# Editing a nanobody against LCL3

The starting design is a 112-residue nanobody, modelled against LCL3 from Enterospora canceri with its second binding loop, CDR2, supplying most of the contact. Structures and outcomes here are computed, so treat each as a reasonable guess rather than a measurement.

Target: MFMSSIGLVTKVIDGDTIRVKFYKDQTNLKGLTDEIKIRFAGMDTPELNETNGKEPERWAYDAKNFVEKIIGNTNVKVEFLGIDRFNRDIGIIHLINGTDLNQLLIEGGYAKIYKGNNQQYGRKLAEYQEAENRARMKRLRLWQ

Starting nanobody: EVQLVESGGGLVQAGGSLRLSCVASGISIRNSFLAWYRQPPGNERDWVATIYGDTIFYADSVKGRFTVSRDNAKNTLYLQMNSLEPEDTATYYCWDIDNQIWGQGTLVTVSS

Modelled complex:
């Protein structure tokens, strides 16, 4: 069983990482926690390279902008899947309307499935694999 | 200019079926991030379904009864509604998420 909580997205860092303040009162959506950094489960987006002097990877800003447009400064439901060895919270980002943002990023070719820890997919591995296959066959973005 | 025009609403008996259409102009349905919403009388707008590429999500209340599809040649998004219930009575809207454009809506009334 995976825990889920509704929170307010306060910053989109890049295509697979956001900062969220969660509501202490989940019923009335009141009271915000400190910011928590959430890494998107099961996928990788291109690197922005902001701190190493290199140019952004192709599609890096496109992925960030896609996420910003959809969830920037909005409420989301985070399905927590665990913490990685760098103490980052890993989650699936659900829009309040029920749409799985992680799956959209894969479908659009903004992200590739991460091949590391199977628990990072929750119950979504088959759906993510199908979305990735479609993006690859259509030669979208990362698959050109 | 992006425009969305819904049609296909009407009066239907419970258990019946309807297919709604959303004809788009100014965008290509194939590449669009689109949704169906509905607004029951006197209530707020509820999400029904989202489509992006070939990925589709449905609200729990309509899963197994409603199907989204599209016809790229006609630039049209469809909502096939089966096993209709009185609770499905609403004005149905299509929504272009990228451009934040709503259609004008089409009324569906399901009688018991």

Numbering runs sequentially along each chain, without an antibody scheme. In CDR2, Tyr52 lies against the target's helical Phe66, Leu104, Glu107 and Gly108, while Asp54 and Thr55 hydrogen-bond to that glutamate. Thr50, Phe57 and framework Trp47 meet the target loop from Asn97 to Asp100. Phe33 in CDR1 covers target Ile70 and Leu104, and Asp98 in CDR3 pairs with target Lys69.

Each trial edits the nanobody and is compared with the best design so far. Edits are dropped unless noted.

## Glutamate in place of Thr50 and Asp54, leucine in place of Phe57

Problem: What do these edits do to target engagement?

Solution: Predicted engagement is far weaker, and the nanobody cannot be placed reliably. Thr50's hydrogen bond to target Thr99, Asp54's salt bridge to target Lys138 and Phe57's packing are all at stake, so blame cannot be assigned.

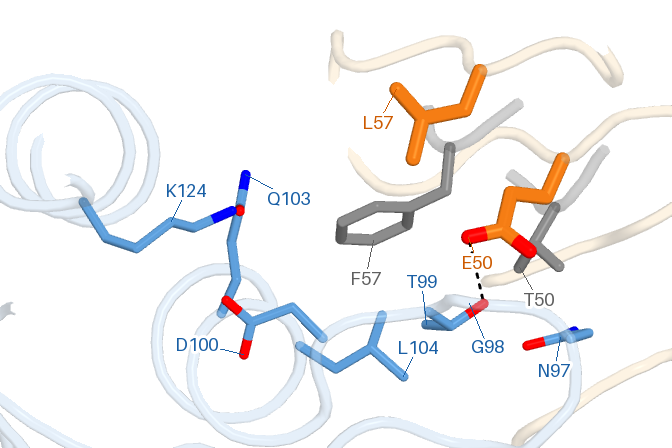
Positions 50 and 57 near target Thr99, Asp100 and Gln103, with old side chains gray, new ones orange and target residues blue. Here and below, any dashes link polar atoms that lie close in one sampled model; some don't hold up in repeat predictions, and the text doesn't count them.

## Glutamate in place of Asp98

Problem: Is this edit likely to hurt the interaction?

Solution: Yes, it is predicted to hurt. Aspartate forms a salt bridge with target Lys69, whereas glutamate only grazes Lys69 and Phe66. The extra carbon probably moves the charge out of position.

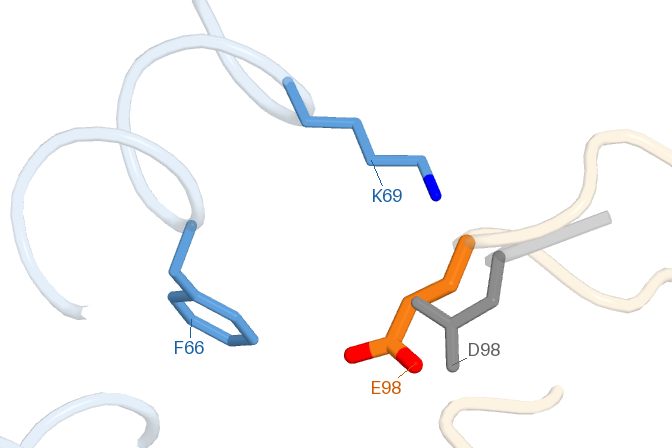
Glutamate in place of Asp98, beside target Phe66 and Lys69.

## Serine in place of Thr55, arginine in place of Phe57, glutamate in place of Asp98

Problem: Does this variant bind more tightly or more loosely?

Solution: Far more loosely, by prediction, with no dependable pose. Glu98 is already unfavourable alone, and arginine puts a charge where a ring lay against target Thr99, Asp100 and Gln103. Serine's contribution cannot be separated.

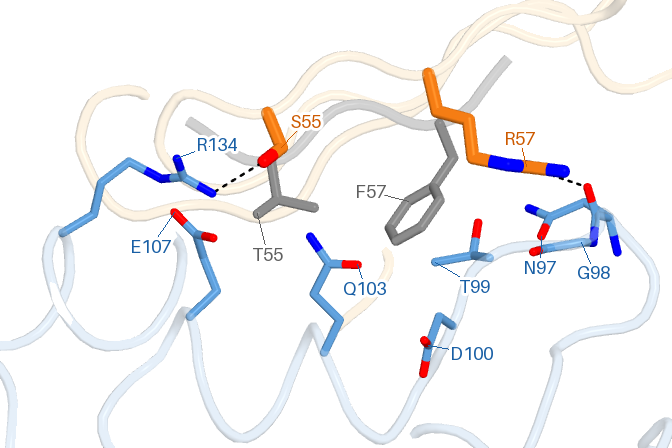
Ser55 and Arg57 near target Thr99, Gln103 and Glu107.

## Phenylalanine in place of Tyr52

Problem: Is this variant an improvement?

Solution: No, the two are predicted to be roughly equal. The ring still rests on target Phe66, Leu104 and Gly108, though contact with Glu107 lapses. The hydroxyl seems to add little.

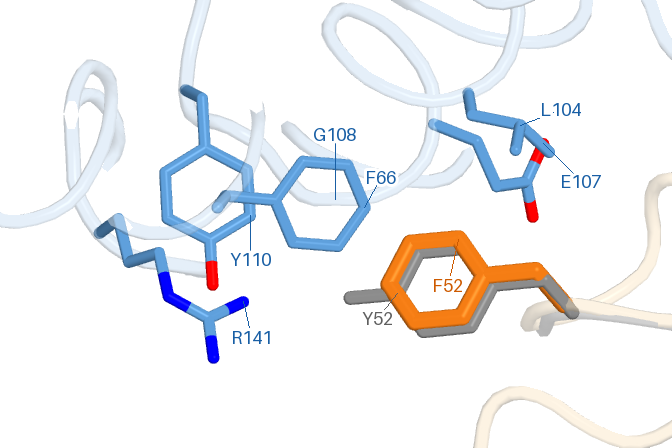
Phenylalanine in place of Tyr52, among target Phe66, Leu104 and Gly108.

## Leucine in place of Gly53

Problem: Does this edit favour binding or disfavour it?

Solution: It strongly favours predicted binding, and Leu53 is carried forward. Glycine hardly reaches target Glu107 and Lys138, while leucine packs against Glu107. Even a charged residue has carbons to lean on, and leucine plausibly fills empty space beside them.

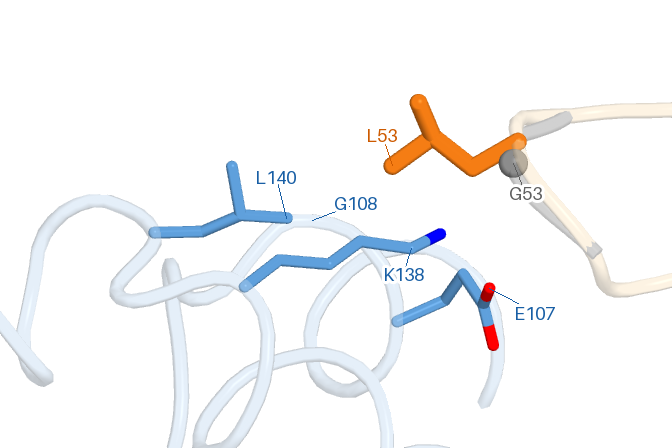
Leucine in place of Gly53, near target Glu107 and Lys138.

## Tyrosine in place of Phe33, lysine in place of Leu53, valine in place of Asp98

Problem: How does engagement respond to these edits?

Solution: It is predicted to fall sharply, and no convincing arrangement emerges. A hydroxyl is added to the ring facing target Ile70 and Leu104, the leucine on Glu107 goes, and so does the negative charge near Lys69. Any could be responsible.

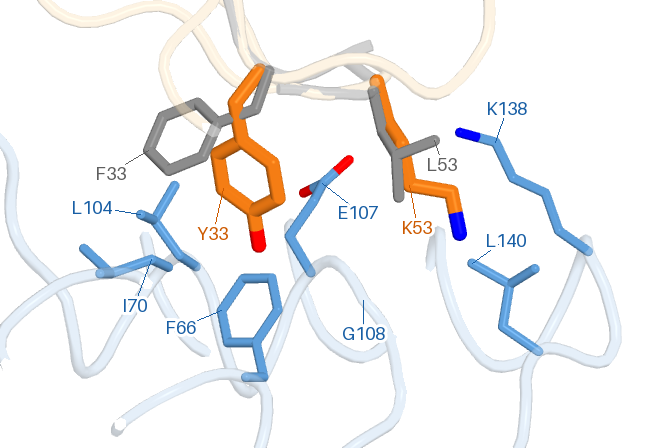
Tyr33 and Lys53, laid onto the earlier design's pose, near target Ile70, Leu104 and Glu107.

## Tyrosine in place of Asp54

Problem: Is this likely to harm the interaction?

Solution: Yes, the predicted harm is large. The backbone hydrogen bond to target Glu107 and packing on Arg134 survive, while the salt bridge to Lys138 becomes packing and a hydrogen bond. Despite those contacts, a bulky ring may fit poorly here.

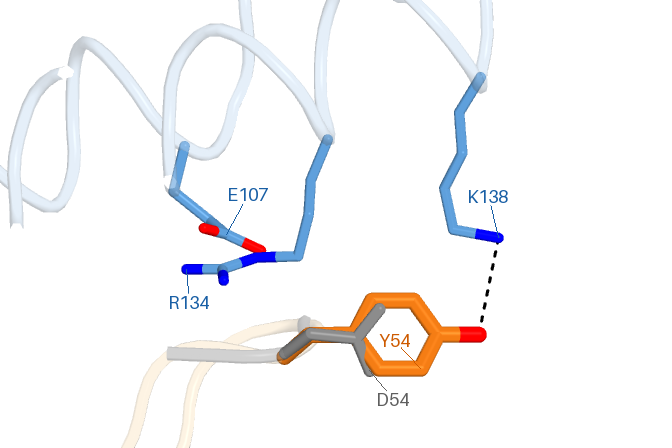
Tyrosine in place of Asp54, beside target Glu107, Arg134 and Lys138.

## Tyrosine in place of Thr55

Problem: Should this variant hold on more tightly or more loosely?

Solution: Much more loosely in the prediction, which finds no settled pose. Threonine sits against target Glu107, and the space beside that helix is probably too small for a ring.

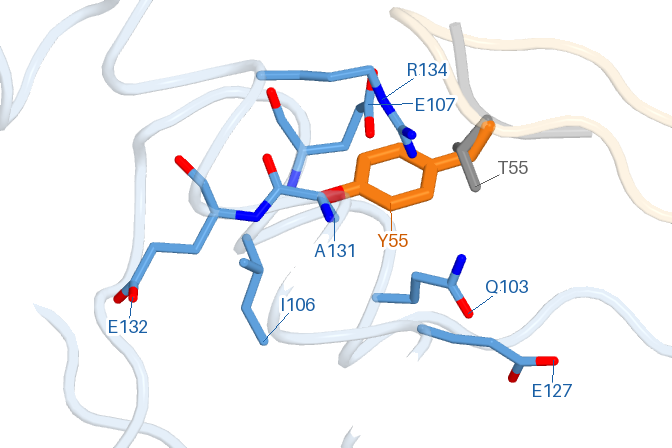
Tyr55, laid onto the earlier design's pose, near target Gln103, Glu107 and Arg134.

## Leucine in place of Asp54

Problem: Does this improve on the best design so far?

Solution: No, it is a large predicted step backward. Leucine keeps the backbone bond to target Glu107 and touches Arg134, but loses Lys138. Hydrophobic bulk seems ill suited to these charged surroundings.

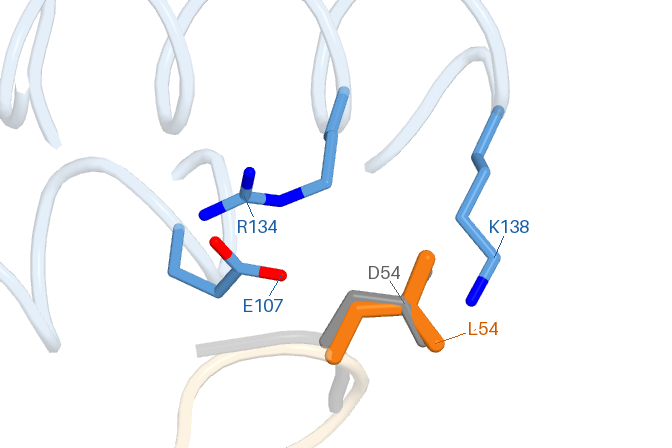
Leucine in place of Asp54, beside target Glu107, Arg134 and Lys138.

## Tyrosine in place of Phe57

Problem: Is binding favoured or disfavoured?

Solution: Heavily disfavoured, as modelled. The ring stays on target Thr99 and Asp100, but packing on Gln103 gives way to a hydrogen bond, and the nanobody's Tyr52 loses touch with target Glu107. Accommodating the hydroxyl may shift CDR2.

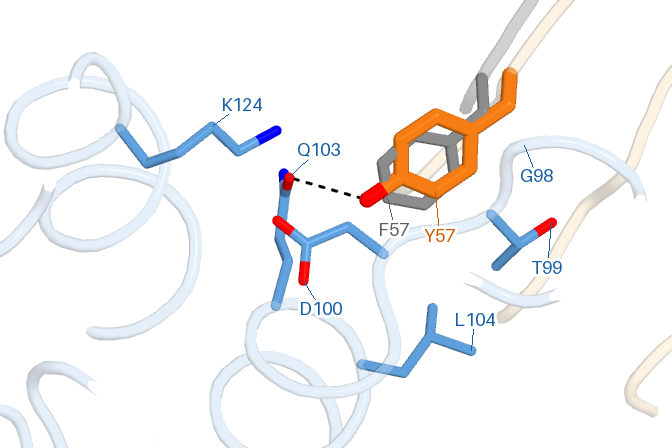
Tyrosine in place of Phe57, near target Thr99, Asp100 and Gln103.

## Valine in place of Thr55

Problem: What follows for target engagement?

Solution: Much weaker engagement is expected. Valine keeps contact with target Glu107 and adds Gln103, so the contacts alone do not explain the drop. Swapping a hydroxyl for a methyl may be costly beside these polar residues.

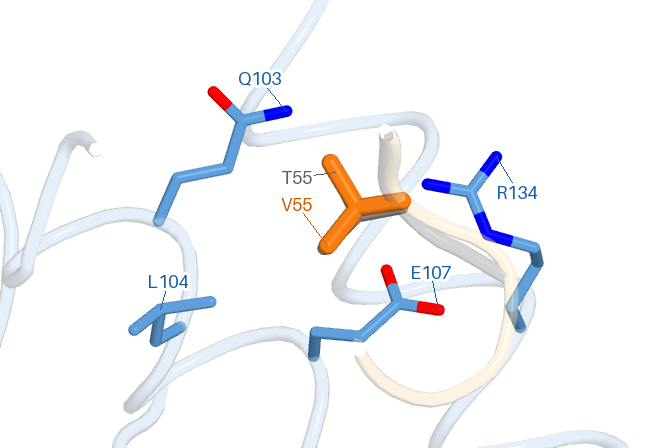
Valine in place of Thr55, beside target Gln103 and Glu107.

## Asparagine in place of Leu53

Problem: Would this edit hurt the interaction?

Solution: Yes, the prediction is worse. Asparagine still lies against target Glu107, but its polar amide is presumably a poorer packing partner. The nanobody's Arg70 also ends up near target Lys138, bringing positive charges together.

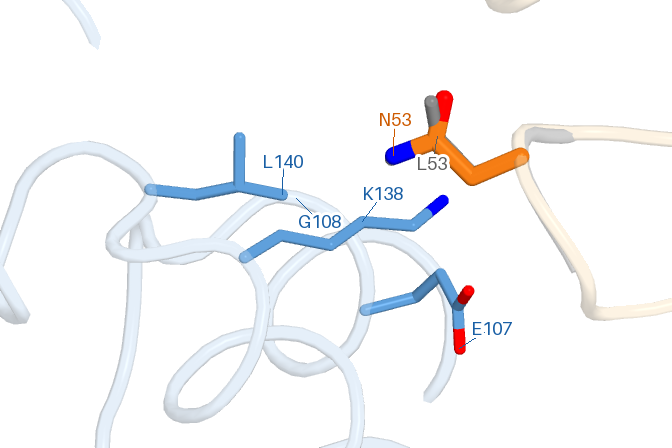
Asparagine in place of Leu53, near target Glu107 and Lys138.

## Leucine in place of Phe57

Problem: With this edit alone, is binding tighter or looser?

Solution: Predicted binding is far looser, with no trustworthy placement. Leucine is hydrophobic too, so the flat ring's fit against target Thr99, Asp100 and Gln103 seems to matter. This edit could account for the first trial's result by itself.

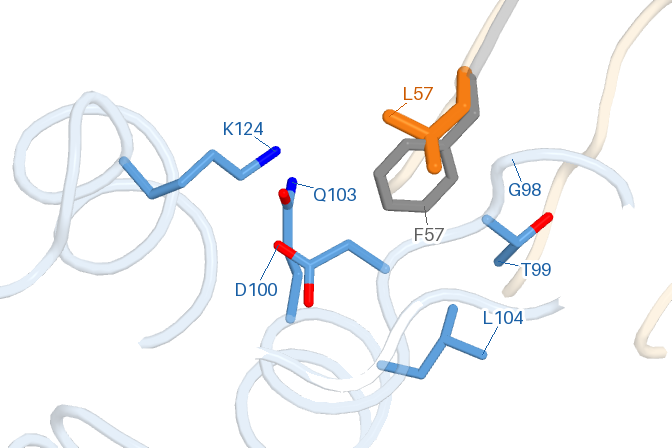
Leu57, laid onto the earlier design's pose, near target Thr99, Asp100 and Gln103.

## Serine in place of Thr55

Problem: Is this edit, taken alone, an improvement?

Solution: Yes, a predicted improvement, and Ser55 is carried forward. Where threonine only packs on target Glu107, serine packs on and hydrogen-bonds to both Gln103 and Glu107. The nanobody's Phe57 also reaches target Leu104. Shedding a methyl may let the loop settle closer.

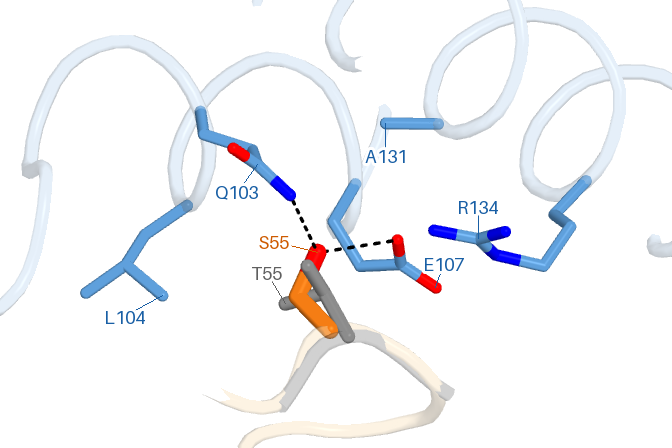
Serine in place of Thr55, beside target Gln103 and Glu107.

## Phenylalanine in place of Tyr52, alongside Leu53 and Ser55

Problem: In this setting, does the edit favour binding or disfavour it?

Solution: Neither, the prediction suggests, so tyrosine stays. Both rings contact target Phe66, Leu104, Glu107 and Gly108, which again points to the ring as the useful part.

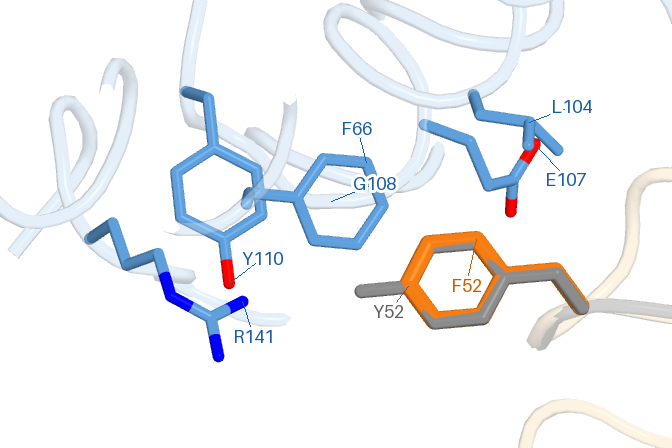
Phenylalanine in place of Tyr52, among target Phe66, Leu104, Glu107 and Gly108.

## Threonine in place of Ser28, leucine in place of Phe33, glycine in place of Asp54

Problem: What is the consequence for engagement?

Solution: Stronger engagement is predicted, and all three edits are carried forward. Position 28 makes no lasting contact either way, and Leu33 still covers target Ile70 and Leu104. Glycine gives up the Lys138 salt bridge and Arg134 packing, but keeps the backbone bond to target Glu107 and removes a negative charge beside it. The nanobody's Ser55 gains its own backbone bond to that glutamate. Eased repulsion may help, though no edit is isolated.

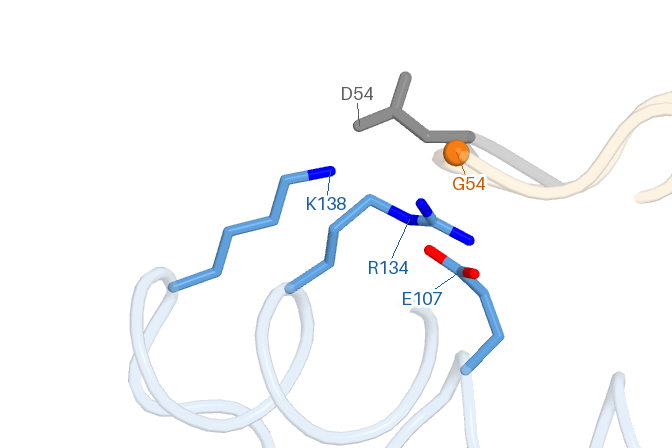
Glycine in place of Asp54, near target Glu107, Arg134 and Lys138.

## Lysine in place of Gly54, alanine in place of Ser55, serine in place of Ile97

Problem: Are these edits likely to hurt?

Solution: Yes, severely, according to the prediction. Both backbone bonds to target Glu107 remain, but alanine loses serine's side-chain bonds to Gln103 and Glu107, and lysine lies against the similarly charged target Arg134. Either could be costly. Position 97 has no consistent target contact before or after.

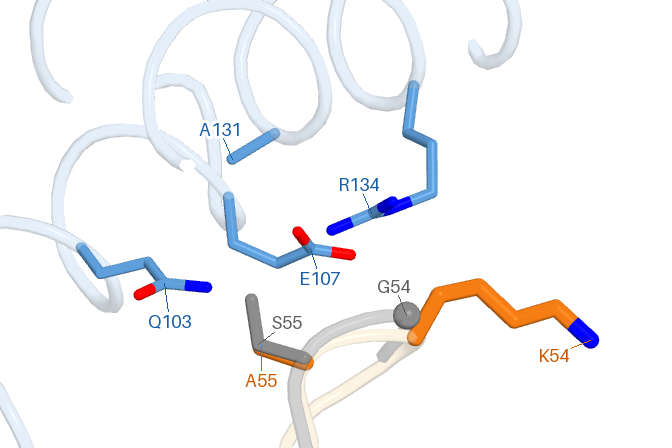
Lys54 and Ala55 near target Gln103, Glu107 and Arg134.

## Tyrosine in place of Gly54, asparagine in place of Phe57, glutamate in place of Asp98

Problem: Does this combination bind more tightly or more loosely?

Solution: Far more loosely, as computed. Tyr54 adds packing on target Arg134 and Lys138, but Asn57 trades the ring's broad contact for a hydrogen bond to target Asp100's backbone. Glu98 only skims target Lys69 and Phe66, and Ser55 loses its backbone bond to target Glu107. The damage may well be shared.

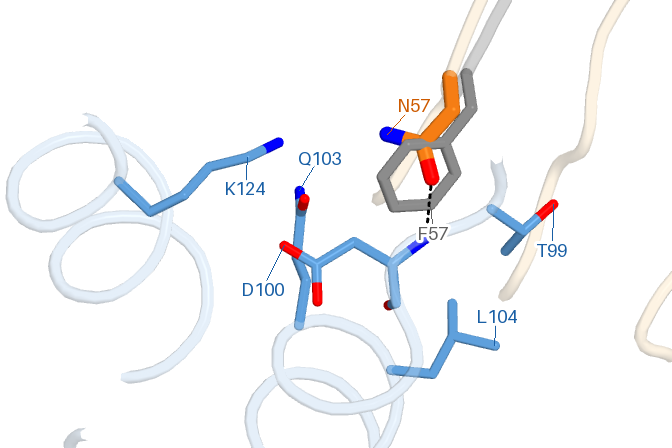
Asparagine in place of Phe57, near target Thr99, Asp100 and Gln103.

## What LCL3 wants from a binder

The best design overall carries Thr28, Leu33, Leu53, Gly54 and Ser55. It is predicted to bind far better than the start, with a confidently modelled interface.

Final nanobody: EVQLVESGGGLVQAGGSLRLSCVASGITIRNSLLAWYRQPPGNERDWVATIYLGSIFYADSVKGRFTVSRDNAKNTLYLQMNSLEPEDTATYYCWDIDNQIWGQGTLVTVSS

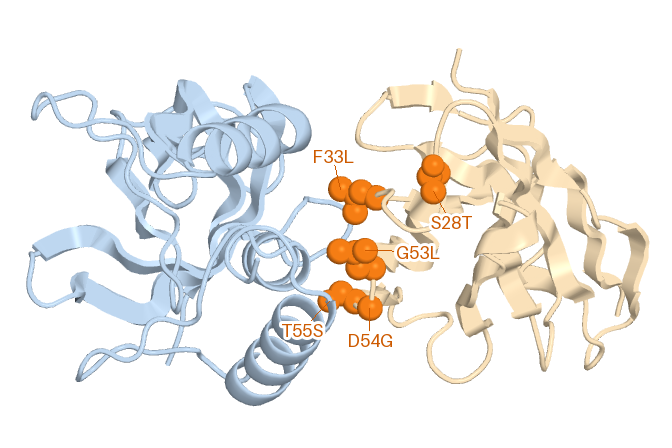
The final complex, with the target pale blue, the nanobody pale orange and side chains that differ from the start as orange spheres.

The predictions favour a CDR2 fitted closely around target Glu107: an aromatic ring at 52, leucine at 53, little bulk at 54 so that the backbone makes the bond, and serine at 55 to engage target Gln103 as well. Phenylalanine at 57 is preferred to every alternative tried, apparently for its flat, nonpolar face.

Around that core, the favoured design keeps a hydrophobic residue at 33 over target Ile70 and Leu104, and aspartate at 98 against target Lys69. Tyr37, Trp47 and Thr50 hold the target loop from Asn97 to Thr99, though none is tested alone.

The predictions argue against large side chains at 54, valine or a ring at 55, asparagine at 53, replacing Phe57 and lengthening Asp98. On this surface, close fit appears to count for more than simply adding contacts.